The target was deoxyuridine 5'-triphosphate nucleotidohydrolase.

Target sequence: MKIPIKKLRSNAELPVLQTKHAAGYDVHACLDSNLILEPNKVTLVPTGLSFEIPQEYHFEIRPRSGFSTKNQILIPNSPGTIDSDYRGELMIPLFNLGNIPFVIEHGMRIAQLLIRETHYTNWELVSEFTDTTERGTGGFGSTGH

Starting minibinder sequence: STKAFDEFMDVFVQTGEQAYNFAEQLLGVLQHAIKEGNVEGAEITIRAYRSLKKRIESNPRWLTPDMRRLLAEVDSVADRFLKAVQ

Backbone model:
């Protein structure tokens, strides 16, 4: 599978796999100068990248655990879903939980990007189910929203 | 700052999945701060967690079995830390 990717600025860096078998790609800050993450605020960090995501897929944006836990920097809306029709710059919302400003430098790896399949269905409306499960009706109210 | 944090959560933490993931991130930050002996970082994280927990508890639909297990784990880690630094 090939996913078209465009650098919106010449210094943007392409996502890279953390390891050969990693499920996620590291994404980098794309900056002309250092960006300050002020305490107790969300800052949108640009990546300089846009994507033509195939309709059968979407992206999820998740924290890099080492980066987040060491620096007290969170992604507040994780998993951040990027729908297949989005053509804008990928922006990463970072929340600084700490008490001091944190500096983001160009090229820092600030999040991971996962490629997920998007499954569509034709709903079949039924009045009764035919299969019984160990859970039965116990899932209603105990796992629902 | 507490008011600012609550306003931030109103904007960014609007679903049970987002609340769960935010609590997971706070657990990771808390555990790392404790491991490194970062007392101030642990205390800041516990305060943020307690604010999030109140928000979760005010949204009963978010209190799934998985959420309850996660909150119990964070509570346990936080209580052990607070006893250790007193």
């Amino acid at each position: 599978m090939k996913i078209p990717i465009k650098k919106l600025r010449s210094n943007a860096e392409l996502p890279v796999l953390q390891t050969k078998h990693a499920a996620g790609y590291d994404v980098h800050a794309c900056l002309d100068s250092n960006l300050i993450l002020e305490p107790n605020k969300v800052t949108l960090v640009p990546t300089g990248l846009s994507f033509e995501i195939p309709q059968e897929y979407h992206f999820e944006i998740r924290p890099r655990s080492g980066f987040s836990t060491k620096n007290q920097i969170l992604i507040p809306n994780s998993p951040g879903t990027i729908d297949s029709d989005y053509r804008g710059e990928l922006m990463i919302p970072l929340f600084n939980l700490g008490n001091i400003p944190f500096v983001i430098e160009h090229g820092m790896r600030i999040a991971q990007l996962l490629i997920r399949e998007t499954h569509y269905t034709n709903w079949e409306l039924v009045s009764e189910f035919t299969d019984t499960t160990e859970r039965g009706t116990g899932g209603f109210g105990s796992t629902g929203h | 700052s507490t008011k600012a944090f609550d306003e931030f959560m109103d904007v960014f933490v609007q679903t049970g999945e987002q609340a769960y993931n935010f609590a997971e991130q706070l657990l990771g930050v808390l555990q790392h701060a404790i491991k490194e002996g970062n007392v101030e970082g642990a205390e800041i994280t516990i305060r943020a967690y307690r604010s999030l927990k109140k928000r979760i508890e005010s949204n009963p639909r978010w209190l799934t079995p998985d959420m309850r297990r996660l909150l119990a784990e964070v509570d346990s880690v936080a209580d052990r830390f607070l006893k250790a630094v007193q």

All structures and binding outcomes here were computed, and none were measured.

Given E17L+H32Q, the first candidate was expected to fall short of the starting design in binding the target. Both mutations sat in the binder's second helix and kept their partners, Leu17 against the target's Pro79 and Gln32 against its Thr69 and Lys70. Elsewhere, binder Gln18 lost touch with target Asn77, and binder Phe22 with target Pro76. The helix may have settled less snugly, though neither mutation could be blamed alone.

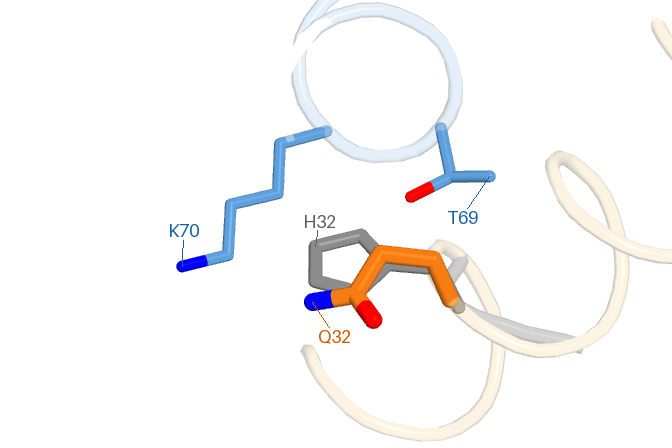
H32Q beside target Thr69 and Lys70, with the old side chain in gray, the new one in orange and target residues in blue. Throughout, dashed lines are the polar contacts of just the one model drawn; some don't hold up in repeat predictions, and the text doesn't count them.

Think of F12Y+N21D as a predicted upgrade to binding. In the first helix, Tyr12 kept phenylalanine's contacts with target Val42 and Pro76 and also reached Asn77. In the second, Asp21 stayed against target Ser78 and Pro79, hydrogen-bonded to Ser78 where asparagine had bonded to its backbone, and added a salt bridge to target Arg62. Either the longer aromatic side chain or the charge pairing could have helped. Both mutations were carried forward in the incumbent, the best design so far.

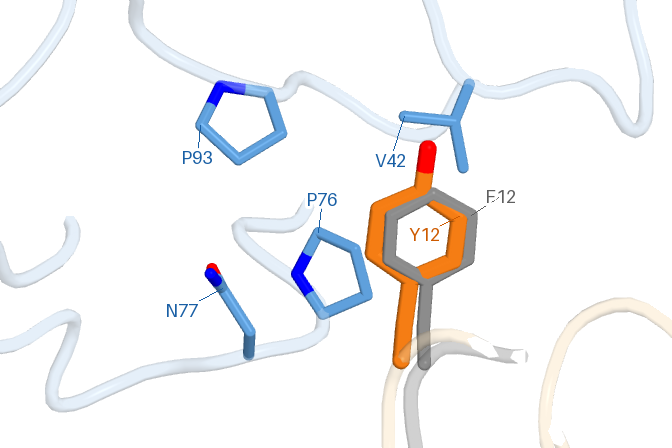
F12Y with target Val42, Pro76, Asn77 and Pro93.

Where I44P was made, the binder's modelled affinity slipped. Ile44, in the third helix, had rested against target Leu97 and Asn99. Proline reached only Leu97, and the hydrogen bond from binder Glu40 to target Asn99 disappeared too. Proline lacks the backbone hydrogen that holds a helical turn together, so local distortion may have added to the lost packing.

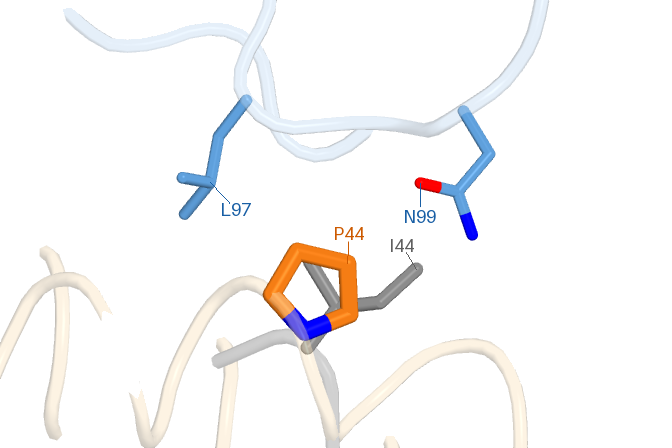
I44P next to target Leu97 and Asn99.

Q25F, when placed in the incumbent, shifted predicted binding sharply for the worse. From the middle of the second helix, Gln25 had nestled against target Pro63 and Leu74 while hydrogen-bonding to the backbone of Ile75. The mutant could not be placed reliably on the target, leaving its contacts unknown. A phenyl ring cannot make that hydrogen bond, and it may also have been too bulky.

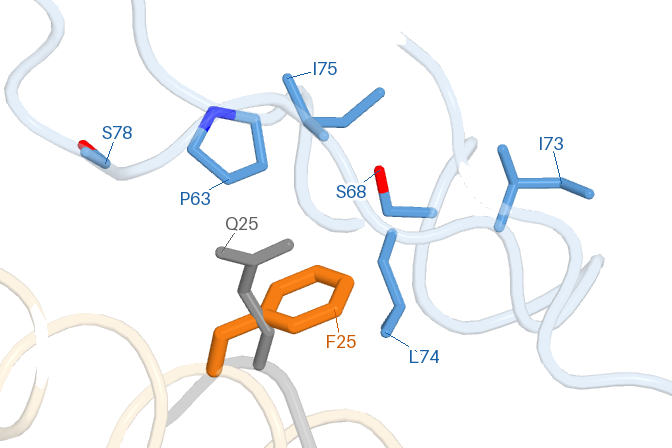
Q25F among target residues including Pro63, Leu74 and Ile75.

With Q25M+I44W, the candidate was expected to bind far less well than the incumbent. No trustworthy arrangement of the complex emerged. Methionine is flexible, but like phenylalanine it lacks the amide that had linked binder Gln25 to the backbone of target Ile75. Tryptophan at binder position 44 might also have crowded target Leu97 and Asn99, and the two effects could not be separated.

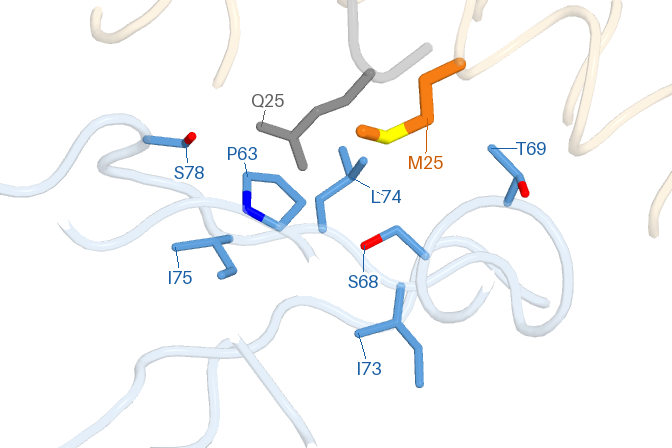
Q25M with nearby target residues, including Pro63, Leu74 and Ile75.

F8Y+E17K amounted to a large downgrade in computed binding. In the first helix, Tyr8 kept target Val42 and Phe95, gained Lys41 and a hydrogen bond to the Val42 backbone, but gave up Pro76. Binder Glu17 had sat near the like-charged target Glu60. Lysine turned that into a salt bridge and still touched Pro79, but brought its own positive charge close to target Arg62. The lost packing or the new repulsion may have outweighed the added polar bonds.

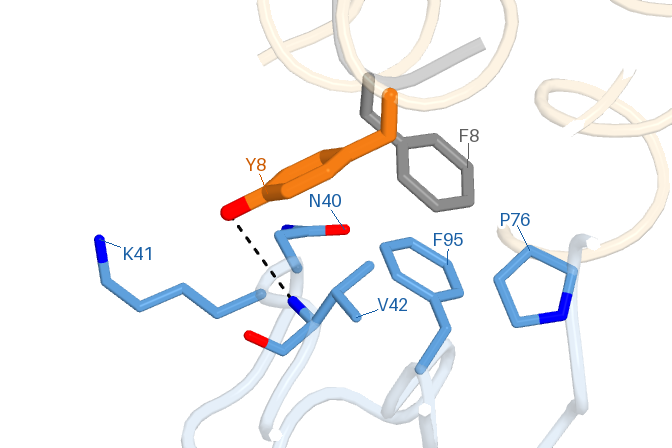
F8Y alongside target Asn40, Lys41, Val42, Pro76 and Phe95.

Where F5D was introduced, predicted affinity fell steeply. Phe5, early in the first helix, had leaned on target Phe95, whereas aspartate found no lasting partner. The losses extended to the second helix, where binder Gln18 let go of target Asn77 and binder Leu26 of target Leu74. Replacing an aromatic ring with a small charged group probably removed a hydrophobic support that helped seat the whole binder.

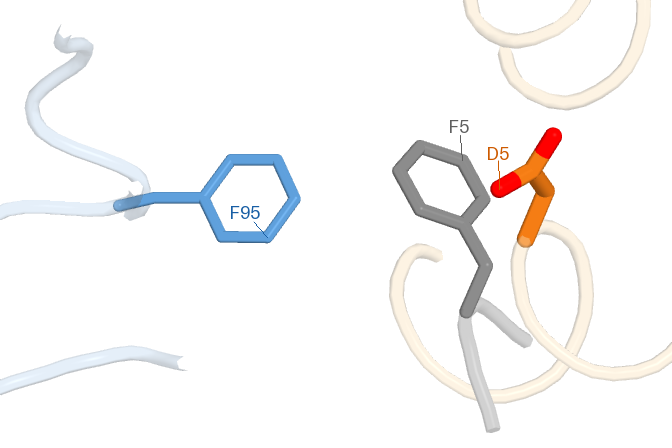
F5D opposite target Phe95.

Placing L26R in the incumbent moved modelled binding in a strongly unfavorable direction. Leu26, in the second helix, had made a nonpolar contact with target Leu74. The arginine candidate's position on the target was too uncertain to read contacts from. A plausible explanation is that a long, charged side chain is costly to pull out of water and fit against a leucine.

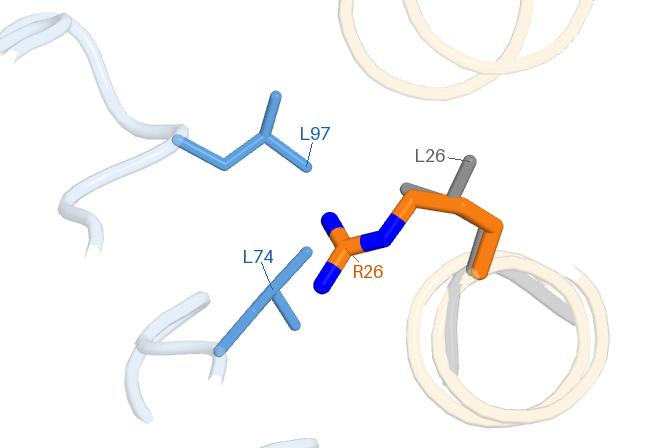
L26R laid onto the earlier design's pose, with target Leu74 and Leu97.

Given D21P, the candidate was expected to trail the incumbent by a wide margin. Proline still lay against target Ser78 and Pro79, but made neither the salt bridge to Arg62 nor the hydrogen bond to Ser78. Nearby, binder Glu17 lost contact with target Pro79, and binder Gln18 lost its bond to the backbone of target Asn77. Those neighboring losses suggested that proline had disturbed this stretch of the second helix.

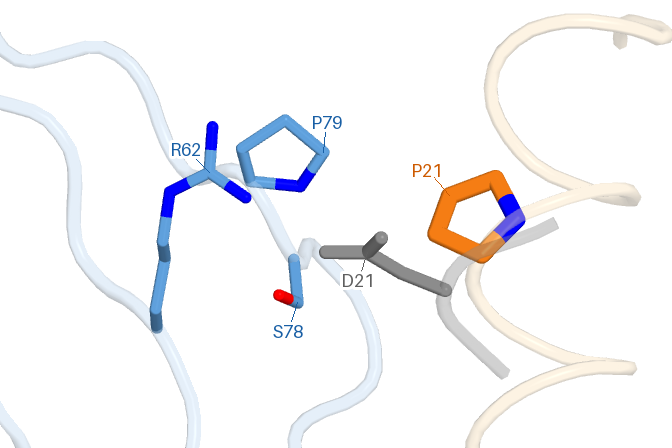
D21P facing target Arg62, Ser78 and Pro79.

Think of A33N as a step up in predicted binding. Ala33, toward the end of the second helix, had made no consistent contact with the target, while asparagine just grazed target Gln72. A longer, polar side chain could suit a neighboring glutamine, since their amides can pair, though so light a touch did not clearly explain the gain. The mutation joined the incumbent.

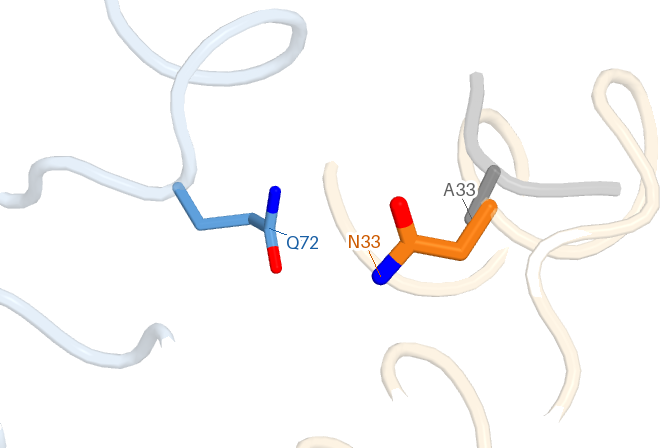
A33N near target Gln72.

With V13L in place, computed affinity declined. This binder position lay in the loop between the first two helices, and both valine and leucine only brushed target Pro76. Binder Gln18, however, lost its hydrogen bond to the backbone of target Asn77. The larger side chain may have nudged the start of the second helix.

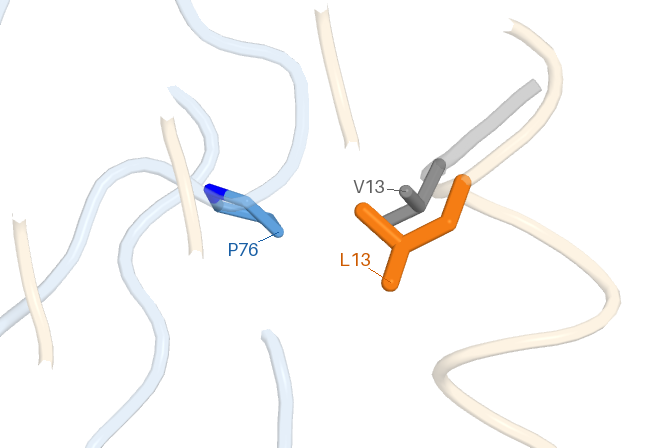
V13L beside target Pro76.

D21S, when placed in the incumbent, left predicted binding about where it was. Serine gave up the salt bridge to target Arg62 and the contact with Pro79, but hydrogen-bonded to both the backbone and the side chain of target Ser78. That bonding may have compensated, which suggested the salt bridge was dispensable if a small polar residue took over. The incumbent kept Asp21.

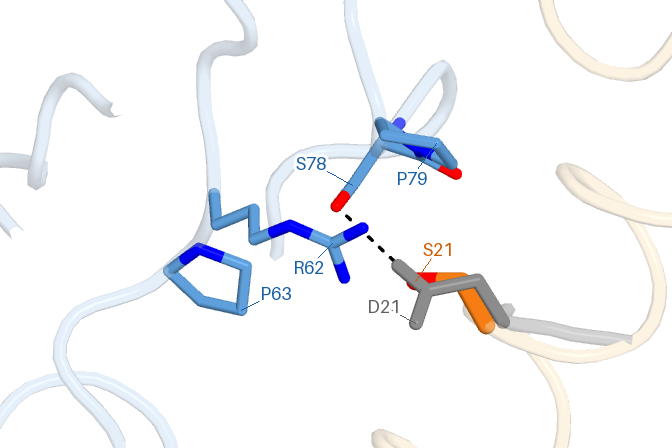
D21S with target Arg62, Pro63, Ser78 and Pro79.

Carrying D21N+T45I, the next candidate was expected to fall far short of the incumbent. Its binding geometry could not be settled. D21N removed the charge that had paired with target Arg62, while T45I enlarged a third-helix residue that had touched target Leu97. The starting design had accommodated Asn21, and neutral serine had been tolerated there, so suspicion leaned toward Ile45. No candidate tested it alone, however.

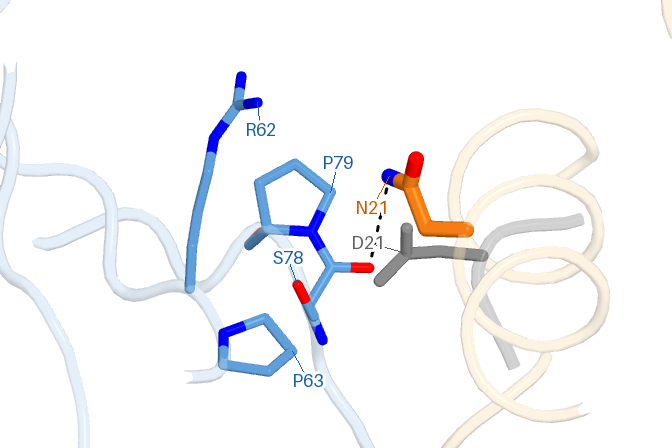
D21N amid target Arg62, Pro63, Ser78 and Pro79.

F5W counted as a downgrade to modelled binding. Tryptophan preserved the first helix's contact with target Phe95 and extended to Leu97, so the contacts did not explain the loss. Taken with F5D, the result suggested that binder position 5 suited a nonpolar ring of about phenylalanine's size.

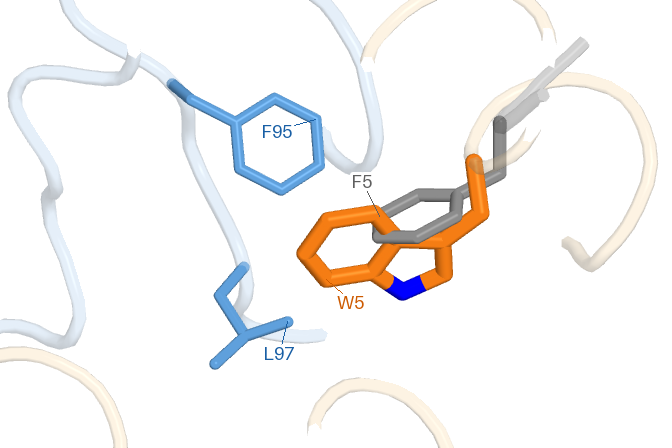
F5W next to target Phe95 and Leu97.

Where F8M was made, the binder's predicted affinity climbed. Methionine met the same target residues as phenylalanine had: Val42, Pro76 and Phe95. With the partners unchanged, the benefit may have come from a flexible, nonpolar chain fitting that patch more comfortably than a rigid ring. Met8 was carried forward.

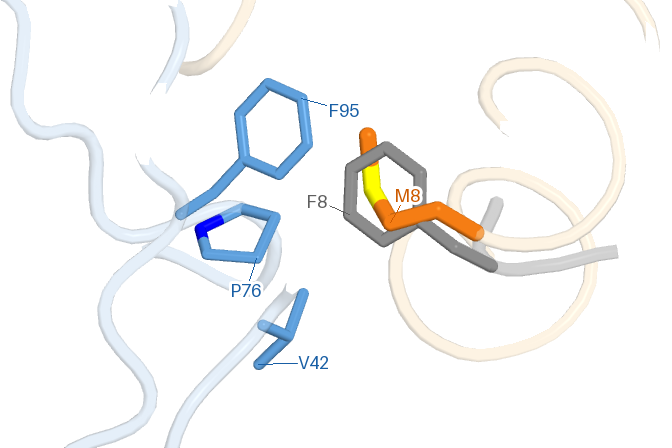
F8M against target Val42, Pro76 and Phe95.

Adding N38Q to the incumbent left computed binding essentially unchanged. In the binder's loop between the second and third helices, either amide only skimmed target Gln72. A hydrogen bond from binder Asn33 to Gln72, present in the incumbent's model by this point, was lost without evident cost. The mutation was not kept.

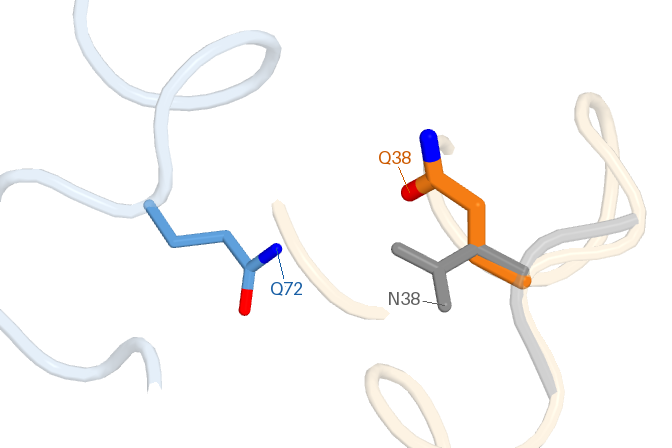
N38Q near target Gln72.

The best design overall combined F8M+F12Y+N21D+A33N. It ranked far above the start in predicted binding, and its interface was modelled with confidence.

Final sequence: STKAFDEMMDVYVQTGEQAYDFAEQLLGVLQHNIKEGNVEGAEITIRAYRSLKKRIESNPRWLTPDMRRLLAEVDSVADRFLKAVQ

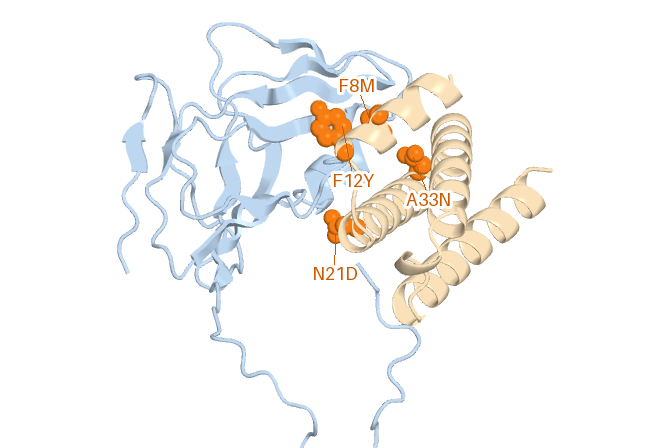
The whole final complex, with the target in pale blue, the binder in pale orange and the side chains that differ from the start as orange spheres.

For this target, the predictions favor a first helix that covers the target's Val42, Pro76 and Phe95 with well-fitted, largely nonpolar side chains. That means phenylalanine at binder position 5, methionine at 8 and an aromatic residue at 12, where tyrosine also reached target Asn77 and Pro93 in the final model. Tyrosine's own contribution was never separated from that of Asp21.

Along the second helix, they favor a small hydrogen-bonding residue at 21, either aspartate or serine, facing target Ser78. They also favor keeping binder Gln25 for the backbone of target Ile75 and binder Leu26 for target Leu74, with asparagine at 33 near target Gln72. On the third helix, binder Ile44 and Thr45 against target Leu97, and binder Glu40 bonded to target Asn99, remain the best-supported choices.

The predictions argue against prolines within the contacting helices, charges at nonpolar positions 5 and 26, hydrophobic replacements for Gln25, and extra bulk at 5 or 13. They also warn against judging a mutation by the contacts it adds: candidates that gained a salt bridge or a new packing partner sometimes ranked lower, while one that kept exactly the same partners ranked higher.